# Side-chain recognition between a minibinder and a tail protein

The target is a tail protein: MGFGADIRRASQKVLVQTSEQAKKVVVKFTENVIQDTPVKTGRTKGGWRSSIGAPYATETIRLDPTGEMAKAEARVIARKLPNDKDWTFYFSNLTPYAGKLEFLGWSQQAPNGMVRINVAKLPMLIRQAIAEGKL

The starting design is a 70-residue minibinder: QDFFEITFTFNPKTKELSVRITTNNKELAKAMKEYFAPLFGSFLSDGGAIKLTFDIVHDDDDDDEDEDED

Predicted complex (target, then binder):
Amino acid sequence: MGFGADIRRASQKVLVQTSEQAKKVVVKFTENVIQDTPVKTGRTKGGWRSSIGAPYATETIRLDPTGEMAKAEARVIARKLPNDKDWTFYFSNLTPYAGKLEFLGWSQQAPNGMVRINVAKLPMLIRQAIAEGKL
Amino acid sequence: QDFFEITFTFNPKTKELSVRITTNNKELAKAMKEYFAPLFGSFLSDGGAIKLTFDIVHDDDDDDEDEDED
């Protein structure tokens, strides 16, 4: 096995590792958004959908009071993403009142929403995923 | 109807993770842009092996939530 082949294998391994770190960031982000989404019946939590290829175009009507259905879907979809080429992950919610929950502080459970606070945490989630990968 | 669409795109060669929030709610898009404006420098710091980019897009042409279909 020559020196050039060893460098190519090491480079591919780093590329795969970095892609896995990005997937961990996306999954953790979606789990946090789902967790922070206000719950009464679980309709808004249940409205979060994860997908590849295209975002969901219609509202998902399901009750998911723990958010575990939506979280499990995010994990499954993320595992389907490739490691050695570009990927796109869609995360969407078409529940009629999701905007009011986010923007207006409509629920005391999430006075500052659930999306913008977690987007602001993305740099921290990246640092955590990188630190875990070094170990 | 209001919606959130959050799109993550990752390029493993450039190590860029791009995040786009799309909504048809004009006021929500404006509020999010205002929320992130003071965080711009620290939010976009790459700090490491994965570079983060972020964008907020208002889905245009639909200022009226009461669409004239029926």

The binder's first strand pairs with the target's strand from W87 to N93. Its first helix lies against the target's F103 and R116 to A120, and its fourth strand meets the target's L122 to I126.

All structures are modelled, and every binding outcome is a prediction drawn from them, not a measurement. Each variant is built on the reference, the best design so far. Changes are always in the binder, and the residues they contact are the target's.

## 1. F4→Y and L39→M

The binder's F4 pairs its backbone with N93 and rests against A98, E102 and V115, while L39 grazes A120. The variant's affinity is estimated to be close to that of the reference, and neither change is kept. Tyrosine preserves the contacts and adds W48, to no evident benefit. M39 finds no lasting partner.

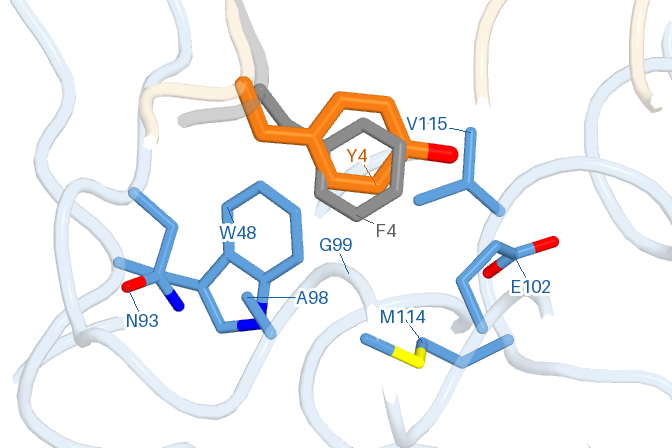
F4→Y near the target's W48, A98, E102 and V115, with the old side chain gray, the new one orange and target residues blue. In every panel, a dashed line is a polar contact in that particular model; the text follows the consensus of the predictions, so the two can differ.

## 2. T7→I, L39→V and A49→K

The binder's T7 lies against Y90, L39 skims A120, and A49 touches I130. The complex is predicted to form as readily as before, so the reference stands. I7 and K49 keep the same partners, although the lysine nears the like charge of K134. V39 makes no steady contact, suggesting that position 39 contributes little.

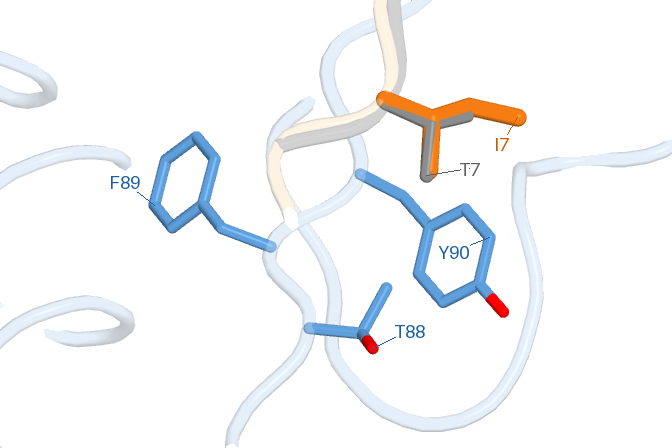
T7→I beside the target's T88, F89 and Y90.

## 3. E5→V and E27→Q

The binder's E5 rests on P55, and E27 has no regular partner. The computed binding is essentially unchanged, and both changes are dropped. Valine touches P55 and S92, while Q27 remains uninvolved. The acid at position 5 therefore seems dispensable.

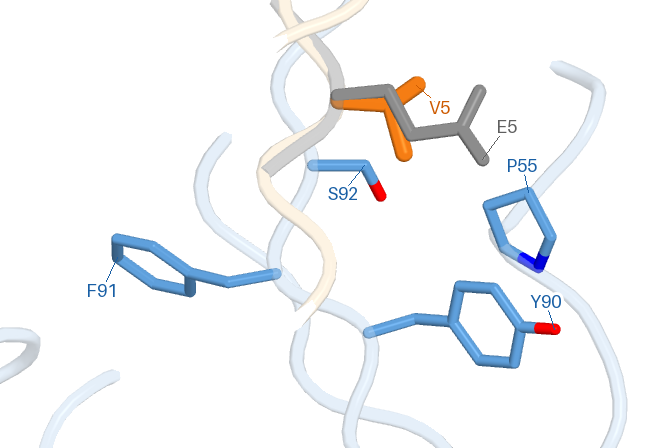
E5→V beside the target's P55 and S92.

## 4. F4→I, E5→R and G47→I

The binder's F4 covers A98, E102 and V115, E5 touches P55, and G47 has no lasting contact. This variant is predicted to bind better and becomes the reference.

I4 retains A98 and the backbone pairing with N93. R5 stays on P55 and hydrogen-bonds to S92 and the backbone of Y56, as suits a long hydrogen-bond donor. I47 places a nonpolar side chain against P123, I126 and R127. Either the new bonds or the added burial could explain the gain.

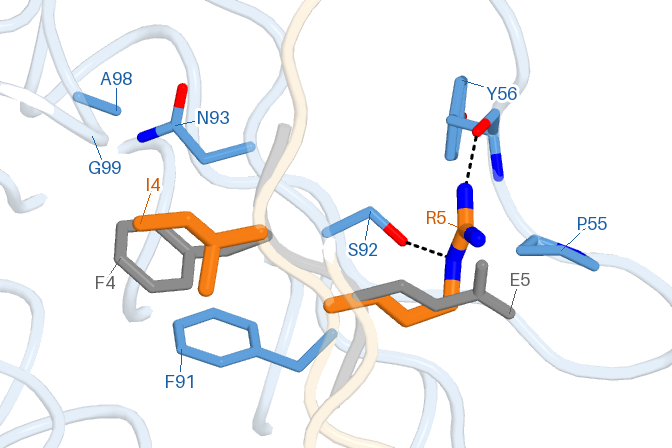
F4→I and E5→R near the target's P55, Y56, S92, N93 and A98.

## 5. N11→Y and L52→I

The binder's N11 touches D86, and L52 nestles against L122, P123 and I126. The changes are expected to leave the binder neither more nor less potent, and are not retained. Both new residues keep the old partners, so this nonpolar patch apparently accepts either leucine or its isomer.

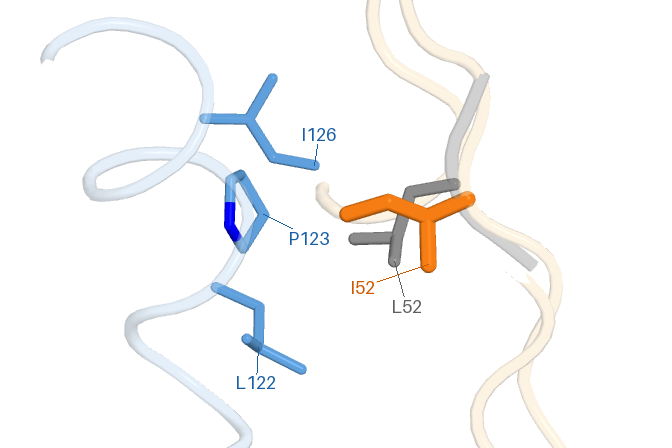
L52→I against the target's L122, P123 and I126.

## 6. L28→K, A31→K, M32→F and A49→N

In the binder's helix, L28 touches E102 and F103, A31 touches F103, and M32 meets E102 and V115. A49 brushes T18 and I130. In the model the binder holds the target more avidly, and all four changes are carried forward.

F32 spans E102, F103, V115 and R116, both lysines lie against F103, and N49 only skims I130. The broad aromatic ring is a plausible source of the gain, though it is not tested alone.

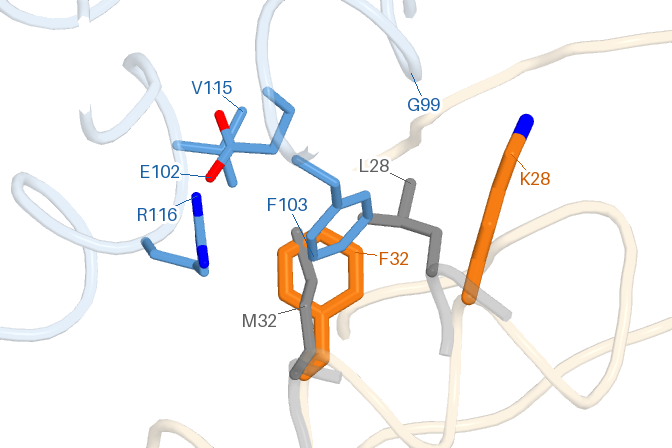
M32→F and L28→K near the target's E102, F103, V115 and R116.

## 7. K31→F and F32→K

The binder's K31 leans on F103, while F32 covers E102, F103, V115 and R116. Affinity is estimated to fall below that of the reference, and the swap is discarded. F31 reaches F103 and R116, but K32 holds no steady contact. A ring one position earlier apparently cannot replace one seated against V115.

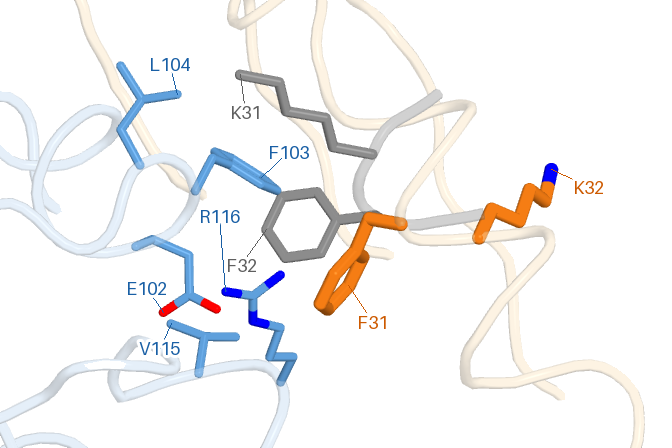
K31→F and F32→K near the target's F103, V115 and R116.

## 8. T7→Y, F8→W, F32→D and Y35→W

The binder's T7 touches Y90, and F8 sits among V26, F29, F89 and L122. F32 occupies its patch around V115, and Y35 lies on R116. The complex is predicted to form far less readily, and the reference stays.

Y7 and W8 keep their partners, whereas W35 loses R116. D32 touches F103 and forms a salt bridge with R116 but gives up E102 and V115. An ion pair may be poor compensation for nonpolar burial, though the bulkier rings could also contribute.

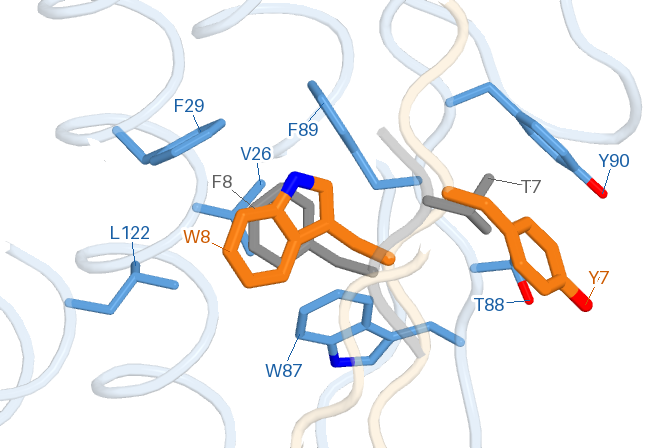
F8→W and T7→Y near the target's V26, F29, F89, Y90 and L122.

## 9. F36→L and F43→Y

The binder's F36 contacts R116, V119 and A120, and F43 contacts V119 and P123. No clear change in binding is predicted, and neither change is adopted. L36 keeps V119 and A120, and Y43 keeps P123. The binder's F40 now also reaches P123, perhaps offsetting the lost contacts.

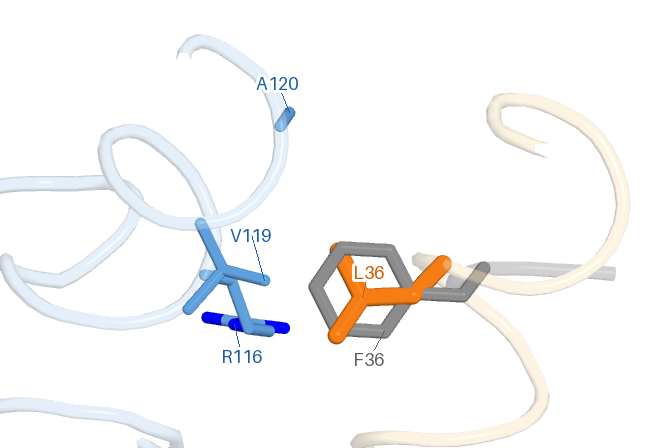
F36→L beside the target's R116, V119 and A120.

## 10. Y35→F and F43→L

The binder's Y35 rests on R116, and F43 on V119 and P123. The variant is computed to bind better and becomes the reference. Both replacements keep the same partners, so the contacts leave the gain unexplained.

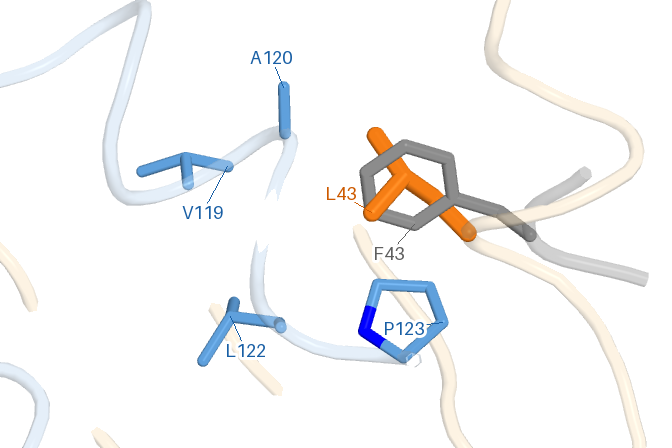
F43→L beside the target's V119 and P123.

## 11. R5→A and L17→N

The binder's R5 touches P55 and hydrogen-bonds to Y56 and S92. L17 lightly contacts A22, V25, W87 and I126. The changes render the binder far less potent in the prediction, and are set aside.

A5 merely touches S92, and N17 grazes V16 and A22. Losing the arginine's bonds probably matters, but earlier designs managed without them. Placing a polar amide in nonpolar surroundings may cost as much or more.

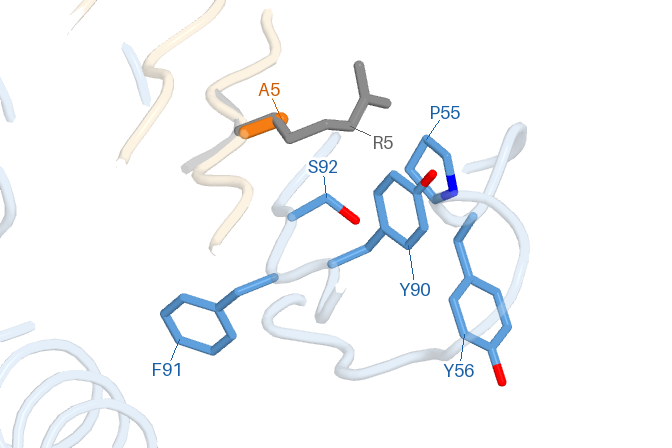
R5→A near the target's P55, Y56 and S92.

## 12. F8→L and F35→M

The binder's F8 is enclosed by V26, F29, F89 and L122, and F35 lies along R116. The modelled binder holds the target less avidly, so the reference is unchanged. M35 keeps R116 and adds F103, but L8 loses F29 and L122. Leucine may underfill this pocket, and the binder's R5 also loses its hydrogen bonds.

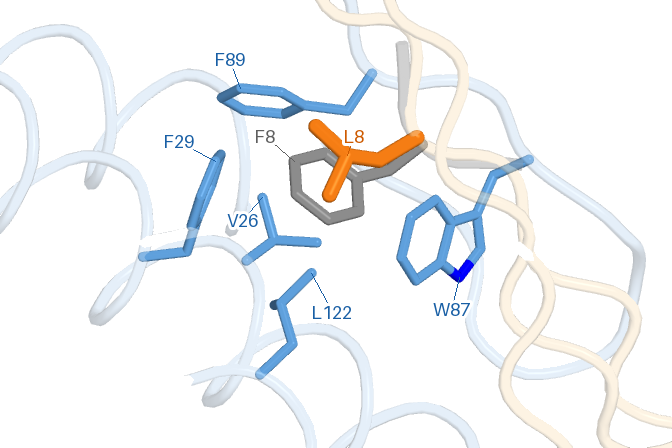
F8→L among the target's V26, F29, F89 and L122.

## 13. F35→H and I47→F

The binder's F35 meets R116, and I47 meets P123, I126 and R127. Estimated affinity stays close to that of the reference, and neither change is kept. Both new rings preserve these contacts, suggesting some freedom of shape at each position.

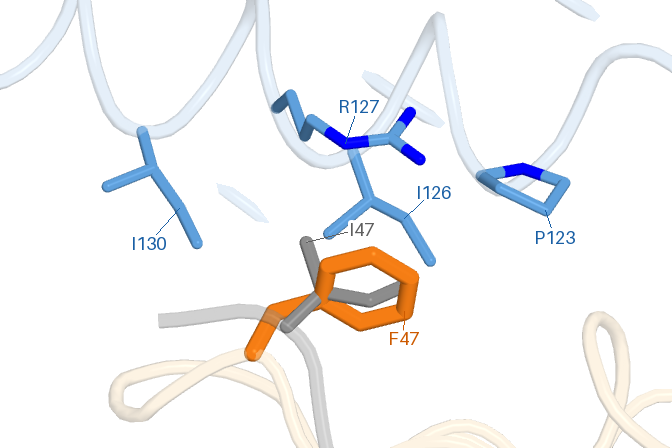
I47→F against the target's P123, I126 and R127.

## 14. K15→R and F36→S

The binder's K15 touches T18, and F36 covers R116, V119 and A120. The complex is expected to form less readily, and the changes are dropped. R15 still touches T18, but S36 loses its hold on the target. Since leucine was tolerated here, the likely need is nonpolar bulk rather than a ring.

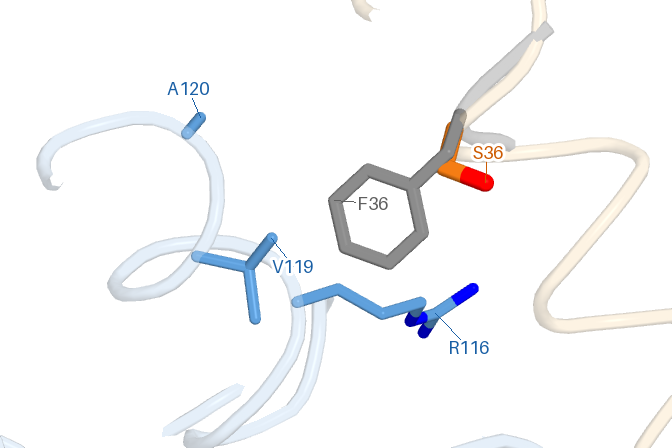
F36→S near the target's R116, V119 and A120.

## 15. D2→E and P12→A

The binder's D2 skims the stretch from N93 to P96, while P12 contacts L15, D84, K85 and D86. Predicted binding increases, and the variant becomes the reference.

E2 remains peripheral. A12 keeps L15 and K85 and makes a backbone hydrogen bond to D86. Proline lacks the amide hydrogen needed to donate such a bond, so freeing it is a likely, though not isolated, cause.

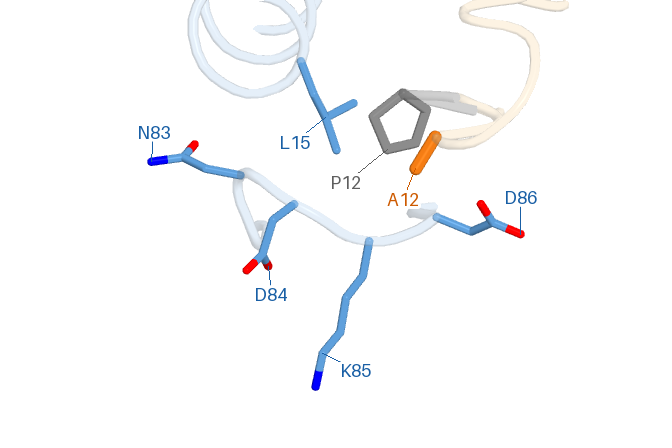
P12→A near the target's L15, K85 and D86.

## 16. F3→Y, N11→D and K15→L

The binder's F3 rests on L94, N11 grazes D86, and K15 contacts V14, L15 and T18. The variant is predicted to bind about as well, and the reference stands. Y3 keeps L94, and the new leucine keeps the target's L15 and T18. D11 approaches the like charge of D86 without an evident net penalty.

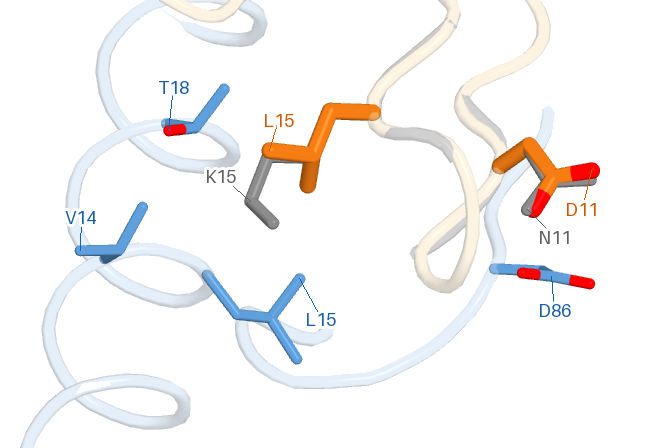
K15→L and N11→D near the target's V14, L15, T18 and D86.

## 17. I4→Q, A12→H, S42→F and L52→W

The binder's I4 touches A98, and A12 touches L15 and K85 while bonding to D86. S42 brushes P123, and L52 lies on P123 and I126. Together the changes make the binder far less potent by computation, and none is retained.

Q4 hydrogen-bonds to the backbone of A98, and H12 bonds further to D86 but leaves L15. F42 settles on A120 and P123, and W52 adds L122. Elsewhere, the binder's R5 loses its hydrogen bonds and F8 loses L122. The larger side chains may displace established contacts, but none can be singled out.

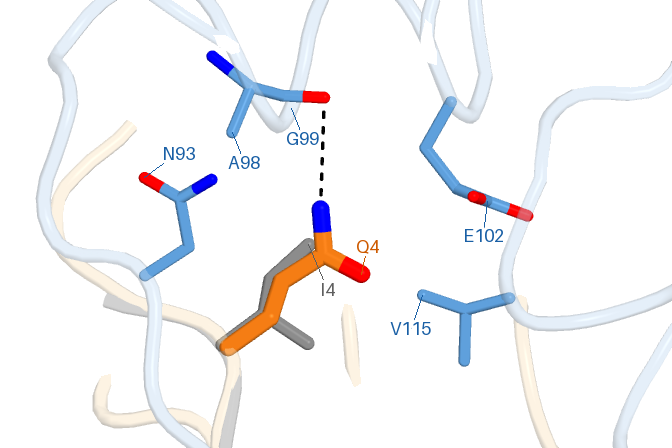
I4→Q near the target's N93, A98 and E102.

## What the target asks of a binder

The best design is variant 15: QEFIRITFTFNAKTKELSVRITTNNKEKAKKFKEFFAPLFGSLLSDIGNIKLTFDIVHDDDDDDEDEDED

It carries D2→E, F4→I, E5→R, P12→A, L28→K, A31→K, M32→F, Y35→F, F43→L, G47→I and A49→N. It is predicted to bind far better than the starting design, and its interface is modelled with confidence.

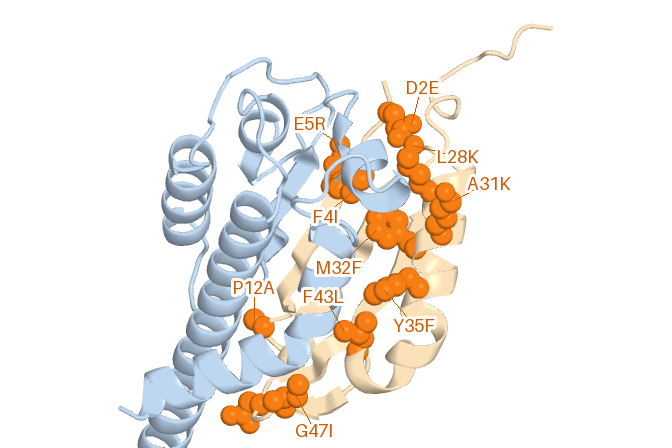
The final complex, with the target pale blue, the binder pale orange and side chains that differ from the start as orange spheres.

The predictions favor a binder strand whose positions 4, 6, 8 and 10 pair with the target's N93, F91, F89 and W87. Along it, they favor nonpolar residues at 4 and 6, arginine at 5 for Y56 and S92, and phenylalanine at 8 and 10, although 6 and 10 are never varied. A small residue with a free backbone amide suits position 12.

In the binder's helix, the models prefer phenylalanine at 32 against the target's F103 and V115, a modest ring at 35 against R116, and nonpolar bulk at 36 and 43 over V119. Nonpolar side chains at 47 and 52 cover the target's P123 and I126.

The predictions argue against a charge at 32, serine at 36, leucine at 8, alanine at 5 combined with asparagine at 17, and several enlargements at once. Because every variant combines changes, these single-position preferences remain inferences.